Target, a response regulator receiver from Methanosarcina: MREKILIMGNGNNVHNNLQKVLEAENYNVVSASDNFSAIETVNEEKPDLVLLDTVYLETDGFEICRQLKDSPRYWWIPIMMLSERNKTEDGIKAFDSGADDYITMPFNPLELKARVGMILRRSRI

Starting binder, a nanobody (VHH): EVQLAESGGGLVEPGGSLRLSCAASGRIFSIRIMGWGRQAPGKQRELVATINSSGETYYVDSVKGRFTISRDNAKNTVYLQMNSLKPEDTAVYYCNALLRLDSGRWVGSWGQGTQVTVSS

This is the structural model for those sequences.
Amino acid sequence: MREKILIMGNGNNVHNNLQKVLEAENYNVVSASDNFSAIETVNEEKPDLVLLDTVYLETDGFEICRQLKDSPRYWWIPIMMLSERNKTEDGIKAFDSGADDYITMPFNPLELKARVGMILRRSRI
Amino acid sequence: EVQLAESGGGLVEPGGSLRLSCAASGRIFSIRIMGWGRQAPGKQRELVATINSSGETYYVDSVKGRFTISRDNAKNTVYLQMNSLKPEDTAVYYCNALLRLDSGRWVGSWGQGTQVTVSS
């Protein structure tokens, strides 16, 4: 079965390109709806990986990461933060929130493929 | 460095009970999640039960009502009380924890496992 990747972002062109690159790698990619909380979306989609923007629905993405990692039900789901270019402190914030990795947007497709593959291989439960 | 030390596995008859324990040790600032997974021969590892620092729990459906997870925060220890055991509960049970170290780093860790065998 193809691994499911949930993208939690604002749906801009960069996020659409993320989805296209990952679908070309034969992942099942789903983008979050604006109408649901992060926890509700994770509960419905049951993803194998979450790609989470540092700002999602005008909410601090790092706080969302902390909430998911505190959940007894969802904490093992890996989270990769999507960091803006020129936000050098985002790596530290990703680490502090419990995120498994981060990638700078706009992304390098080869880097994205390698990091996603590595996370999914490591975190199987 | 963090170490997870499991104990309490063994051989029991169907309908019997076992209590697993797992102690976390090392330079630990806090423990966010503790829990148990299991892996039967030829099958994928599955989550069994987890508990967070405020005491919220989650159980896989196949063990609800039979298994109870609890934790002793003073000892950094998690317990799994397994009642009404069935042959399909036979597996290696692994302790699991998500911790923040004194350095500020997050560590997810699995123990080495303890065998539980339920057979007549």
């Amino acid at each position: 079965m193809r691994e499911k990747i949930l993208i939690m972002g604002n749906g801009n062109n960069v996020h659409n390109n993320l989805q296209k690159v990952l679908e070309a790698e034969n992942y099942n990619v789903v983008s979050a709806s604006d109408n649901f909380s992060a926890i509700e979306t994770v509960n419905e989609e049951k993803p194998d990986l979450v790609l989470l923007d540092t700002v999602y629905l005008e909410t601090d993405g790092f706080e969302i990461c902390r909430q998911l990692k505190d959940s007894p039900r969802y904490w093992w789901i890996p989270i990769m933060m999507l960091s803006e270019r020129n936000k050098t402190e985002d790596g530290i914030k990703a680490f502090d929130s419990g995120a498994d990795d981060y990638i700078t947007m706009p992304f390098n497709p080869l880097e994205l493929k390698a990091r996603v593959g590595m996370i999914l291989r490591r975190s199987r439960i | 460095e963090v170490q997870l030390a499991e104990s309490g596995g063994g051989l029991v008859e169907p309908g019997g009970s076992l209590r697993l324990s797992c102690a976390a040790s090392g330079r630990i600032f806090s423990i966010r999640i503790m829990g148990w997974g299991r892996q039967a021969p030829g099958k994928q590892r599955e989550l069994v039960a987890t508990i967070n620092s405020s005491g919220e729990t989650y159980y896989v459906d196949s063990v609800k009502g039979r298994f109870t997870i609890s934790r002793d925060n003073a000892k950094n220890t998690v317990y799994l009380q397994m009642n009404s055991l069935k042959p399909e509960d036979t597996a290696v049970y692994y302790c699991n924890a998500l911790l923040r170290l004194d350095s500020g780093r997050w560590v997810g860790s699995w123990g080495q496992g303890t065998q539980v065998t339920v057979s007549s």

The site runs from target Asp70, in a helix, through a loop bearing Pro72, Arg73, Trp75 and Trp76, and across to Phe95, Asp96 and Gly98, where another helix ends in a loop. The nanobody's CDR1 and CDR2 cover the stretch from Asp70 to Trp75, its framework meets Trp76, and CDR3 reaches from Trp75 to the second helix. Numbering is sequential along each chain and follows no antibody scheme. All the structures and changes in binding described here come from calculation, with nothing measured.

## Design 1: I33R

Binder Ile33, in CDR1, rests against target Trp75, and I33R replaces it with a long, charged side chain. The mutation is predicted to be damaging. No reliable binding mode emerges, perhaps because the space beside the indole suits a compact hydrophobic group.

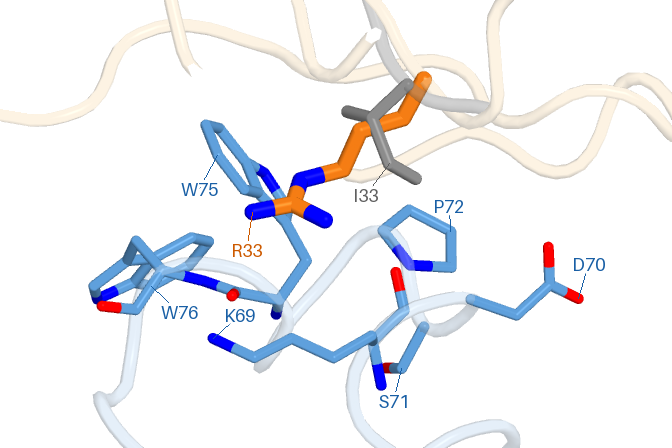
I33R laid onto the parent's pose, with the old side chain in gray, the new one in orange, and target residues including Asp70 and Trp75 in blue. In every panel, a dashed line is a polar contact in that particular model; some don't hold up in repeat predictions, and the text doesn't count them.

## Design 2: T50K

In CDR2, Thr50 touches target Pro72 and hydrogen-bonds to its backbone. With T50K, predicted binding is weaker than for the starting parent. The complex cannot be placed with confidence; lysine is probably too long to reproduce threonine's close approach.

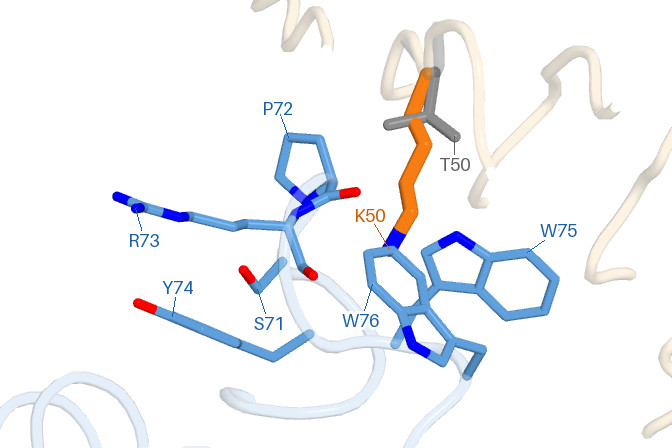
T50K laid onto the parent's pose, near target Pro72, Arg73 and Trp75.

## Design 3: T50W

T50W puts a large aromatic ring in place of the same threonine against target Pro72. The calculation disfavors it, so the starting design remains the parent. Again the pose is uncertain. Lysine and tryptophan both outsize threonine, which suggests that room is limited here.

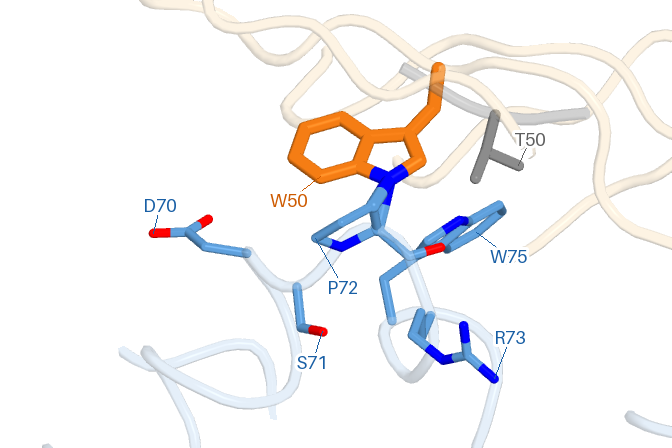
T50W beside target Pro72, Arg73 and Trp75.

## Design 4: Y58D

Tyr58 of CDR2 lies against target Pro72 and Arg73, and Y58D exchanges its ring for a short acid. Predicted binding is stronger, and this becomes the parent.

Asp58 keeps both neighbors and adds a salt bridge to Arg73, the likely source of the gain. Elsewhere, binder Asn52 stops touching Pro72, and binder Lys64 comes near the similarly charged Arg73.

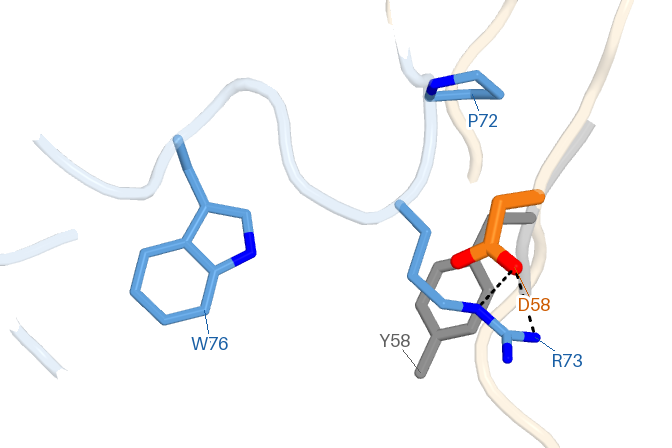
Y58D with target Pro72, Arg73 and Trp76.

## Design 5: D58N

D58N turns the binder aspartate that pairs with target Arg73 into a neutral amide of nearly the same shape. The modelled interface deteriorates sharply. There is no dependable pose to inspect, but so conservative a change points to the charge as what matters in Asp58.

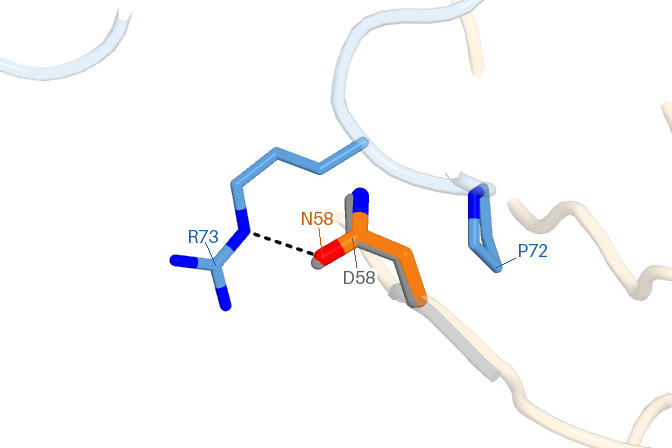
D58N next to target Pro72 and Arg73.

## Design 6: R100S

Arg100, in CDR3, contacts target Asp96 and forms a salt bridge with it. Shortening it through R100S is disfavored by the calculation.

Serine makes no lasting contact with the target. Binder Trp106 gains contacts with target Lys69 and Ser97, while binder Arg32 loses its packing against Lys69 and Asp70 and its hydrogen bond to the Ser97 backbone. The cost probably reflects both the missing bridge and this disturbance of CDR1.

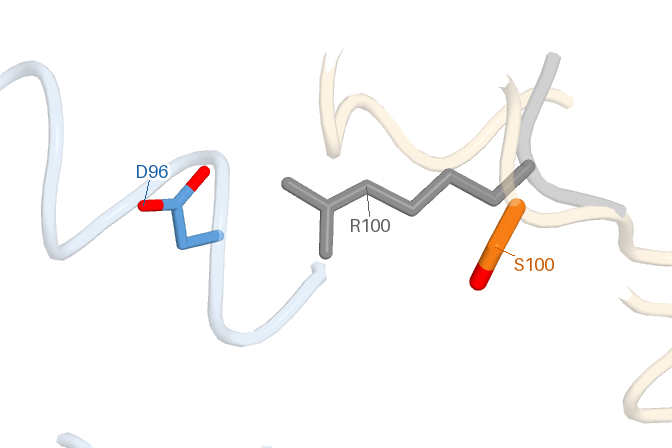
R100S opposite target Asp96.

## Design 7: D58G

D58G removes the binder side chain that meets target Pro72 and Arg73. Predicted binding is much weaker, and the nanobody finds no convincing placement. Position 58 seems able to hold this loop through tyrosine's broad surface or, better, aspartate's charge; glycine and asparagine offer neither.

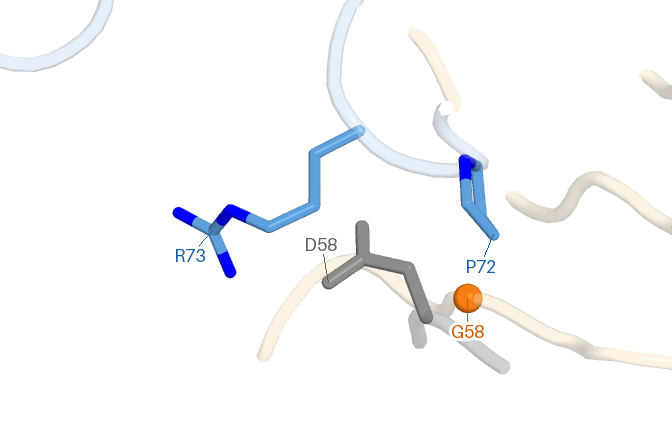
D58G alongside target Pro72 and Arg73.

## Design 8: W106N

In the parent, Trp106 of CDR3 covers target Gly98 and hydrogen-bonds to the backbone of Phe95. W106N, which substitutes a small amide, is predicted to be severely damaging. The geometry is unresolved. A glycine leaves backbone exposed for a flat ring to lie on, and asparagine presumably cannot cover that surface.

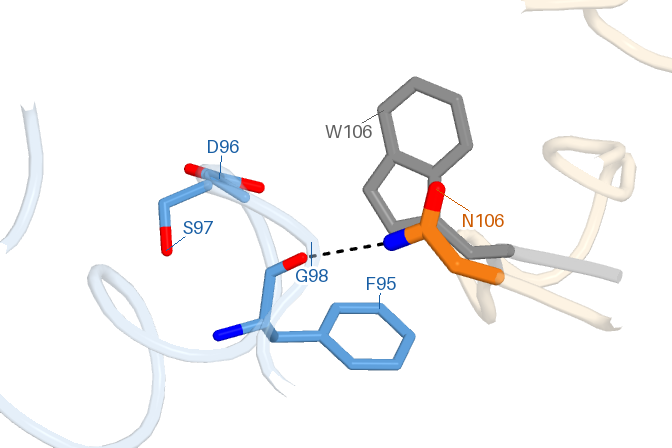
W106N by the target segment from Phe95 to Gly98.

## Design 9: R105Q

The neighboring CDR3 residue, Arg105, only grazes target Phe95, and R105Q makes it shorter and neutral. The modelled interface deteriorates. Gln105 has no persistent partner on the target, though losing so faint a contact hardly explains the result.

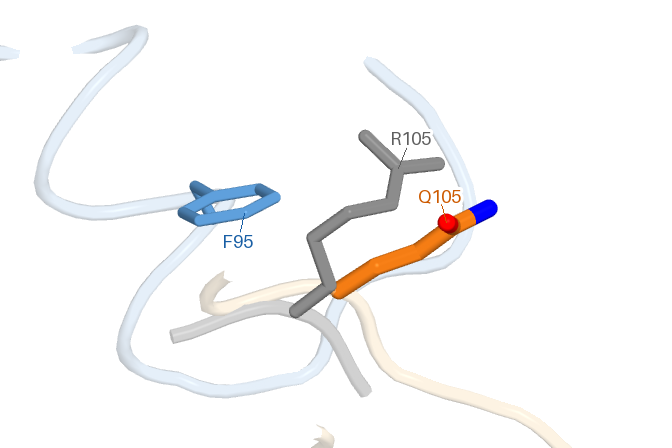
R105Q near target Phe95.

## Design 10: N52R

Asn52, in CDR2, hydrogen-bonds to the backbone of target Asp70. N52R brings a positive charge toward that acidic residue, and the calculation strongly disfavors it. No trustworthy pose results. Arginine likely overshoots a backbone group that asparagine reaches neatly.

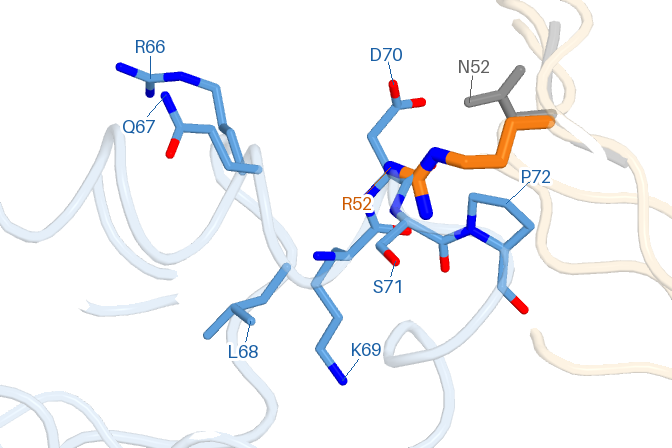
N52R laid onto the parent's pose, along target residues Arg66 to Pro72.

## Design 11: N52S

N52S offers the backbone of target Asp70 a small hydroxyl in place of the binder's amide. Predicted binding is far weaker, again without a well-defined complex. Since both a longer and a shorter polar residue fare badly, the hydrogen bond may depend on asparagine's particular reach and geometry.

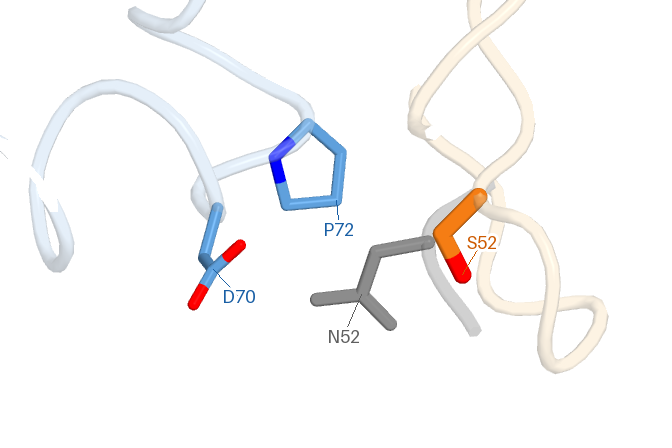
N52S with target Asp70 and Pro72.

## Design 12: L98Y

Leu98 of CDR3 sits against target Trp75, and L98Y gives it an aromatic ring tipped with a hydroxyl. This is predicted to be advantageous and joins Y58D in the parent.

Tyr98 retains Trp75, extends to target Lys69 and hydrogen-bonds to the backbone of target Gly98. The added surface and polar anchor appear to outweigh a lost contact between binder Leu47 and Trp75.

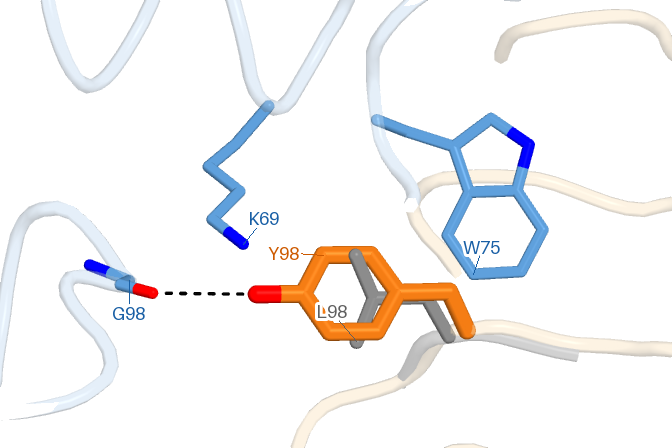
L98Y among target Lys69, Trp75 and Gly98.

## Design 13: I33P

Binder Ile33 now touches target Asp70 as well as Trp75. With I33P, the modelled interface deteriorates greatly, leaving no credible arrangement of the chains. Proline may distort the backbone at the end of CDR1 and, like arginine, is probably a poor substitute for isoleucine's hydrophobic fit.

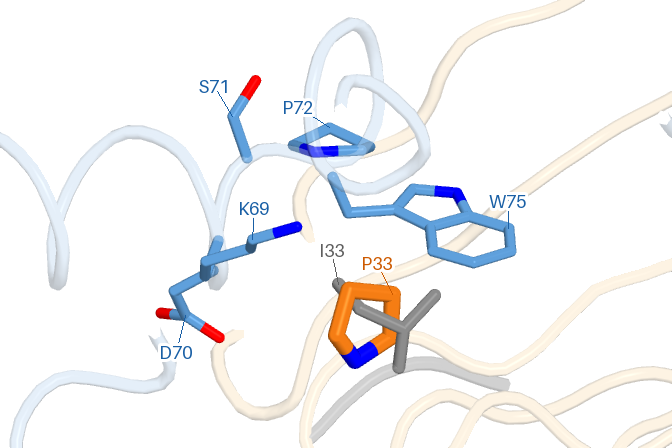
I33P close to target Asp70 and Trp75.

## Design 14: Y98F

Y98F removes just the hydroxyl from binder Tyr98, which contacts target Lys69 and Trp75 and bonds to the Gly98 backbone. The mutation is predicted to be damaging.

Phe98 still meets Lys69 and Trp75, but the hydrogen bond is gone. Binder Arg32 also loses its salt bridge to target Asp70, binder Glu56 approaches that same acid, and binder Arg100 gains packing against target Asp96. The comparison suggests that the hydroxyl contributes to tyrosine's advantage over leucine.

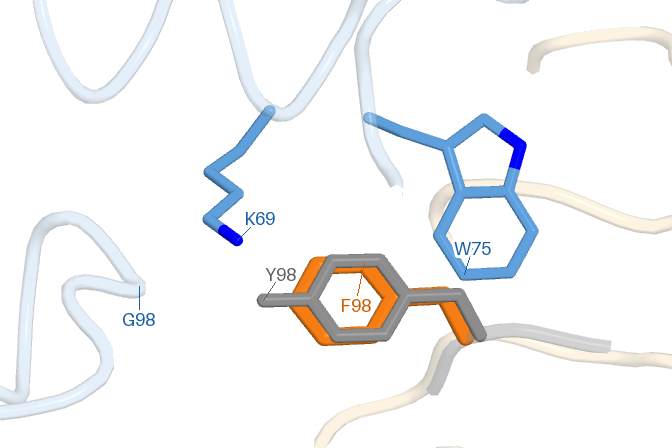
Y98F with target Lys69, Trp75 and Gly98.

## Design 15: G108R

Gly108, in CDR3, has no consistent contact with the target, and G108R adds a long basic side chain there. The calculation favors it, and it is carried forward with Y58D/L98Y.

Arg108 lies against target Trp75 and forms a salt bridge with target Asp100, which plausibly offsets its proximity to the positive Lys69. The binder framework engages too, Arg45 with target Ile125 and Leu47 with Trp75 and Trp76, although binder Thr50 loses its hydrogen bond to Pro72.

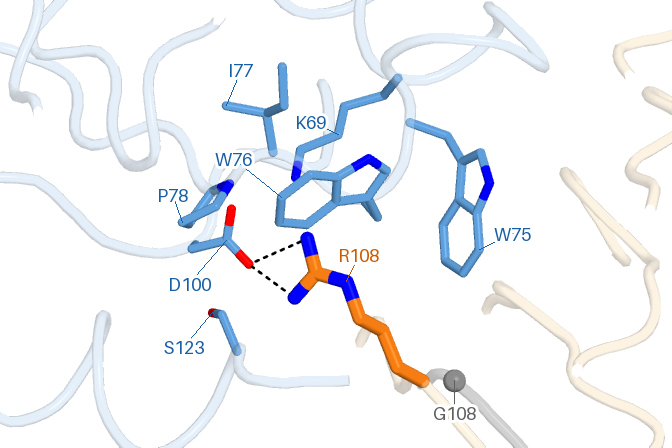
G108R amid target Lys69, Trp75, Trp76 and Asp100.

## Design 16: R108D

R108D reverses the charge of the binder residue lying by target Lys69, Trp75 and Asp100. Predicted binding is weaker, so arginine stays.

Asp108 still touches Trp75 but has no salt bridge. Binder Leu47 leaves both target tryptophans, and binder Thr50 leaves Trp75 while recovering its bond to Pro72. Binder Ile33 also meets Asp70, and binder Lys64 nears Arg73. Pairing with target Asp100 apparently counts for more than avoiding Lys69.

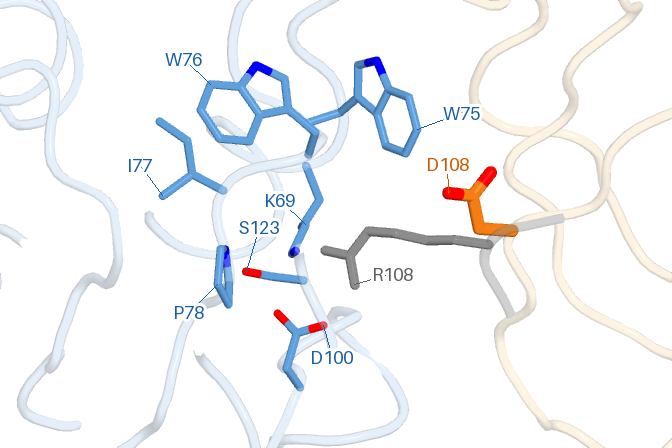
R108D amid target Lys69, Trp75, Trp76 and Asp100.

## Design 17: R32E

Arg32 of CDR1 hydrogen-bonds to the backbones of target Arg66 and Ser97, rests on Lys69 and Asp70, and forms a salt bridge with the latter. The charge reversal R32E is predicted to be tolerated, with binding essentially unchanged, and the parent is kept.

Glu32 pairs with target Arg66 instead, and binder Trp106 also gains contact with that arginine. This may compensate for the lost bonds and for having binder Glu32 touching, and Glu56 near, the acidic Asp70.

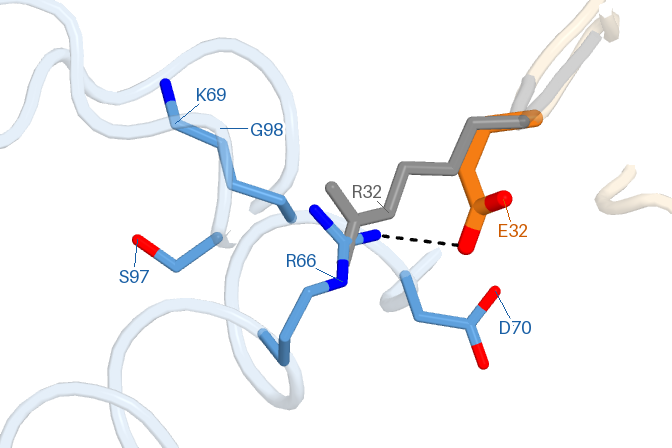
R32E with target Arg66, Lys69, Asp70 and Ser97.

## Design 18: G104P

Gly104, in CDR3, just brushes target Phe95, and G104P replaces the most flexible residue with the most constrained. The modelled interface improves, and the mutation is kept.

Pro104 itself is still only in glancing contact with Phe95. Further along the binder loop, however, Arg105, Trp106 and Arg108 gain hydrogen bonds to the backbones of target Asp100, Asp96 and Trp76, respectively, while binder Leu47 loses Trp75. Proline probably acts indirectly, holding CDR3 in a shape that suits the site.

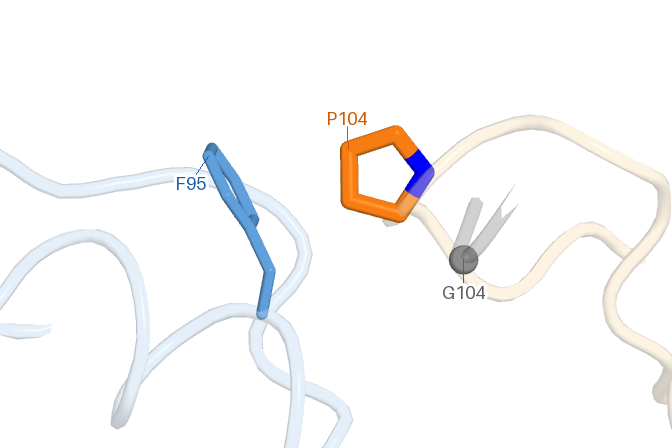
G104P beside target Phe95.

## The resulting nanobody

The best design carries Y58D/L98Y/G104P/G108R. Its predicted binding is far stronger than that of the starting nanobody, and its interface is modelled with confidence.

Final sequence: EVQLAESGGGLVEPGGSLRLSCAASGRIFSIRIMGWGRQAPGKQRELVATINSSGETDYVDSVKGRFTISRDNAKNTVYLQMNSLKPEDTAVYYCNAYLRLDSPRWVRSWGQGTQVTVSS

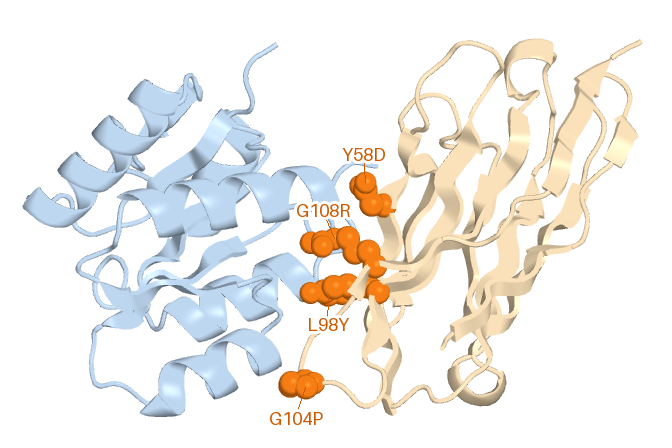
The final complex, with the target in pale blue, the binder in pale orange and the side chains of Y58D/L98Y/G104P/G108R as orange spheres.

## What this target wants

The predictions favor a binder that surrounds target Trp75 with close packing, supplied here by Ile33, Thr50, Asn96, Tyr98 and Arg108, while framework Leu47 and Trp110 cover target Trp76 and Ile125. Around that center they favor complementary charges: an aspartate at binder position 58 for target Arg73, and arginines at binder positions 100 and 108 for target Asp96 and Asp100. Binder position 32 accepts arginine or glutamate, probably because target Asp70 and Arg66 are both within reach.

The target's exposed backbone is best served, in the models, by asparagine at binder position 52, tyrosine with its hydroxyl at 98 and tryptophan at 106. Proline at 104 and arginine at 105 are also preferred, although little direct contact is seen at either position when it is tested.

The calculations argue against bulky residues at binder position 50, arginine or proline at 33, small neutral residues at 58, an acid at 108, changing the length of Asn52, and trimming Tyr98, Arg100, Arg105 or Trp106.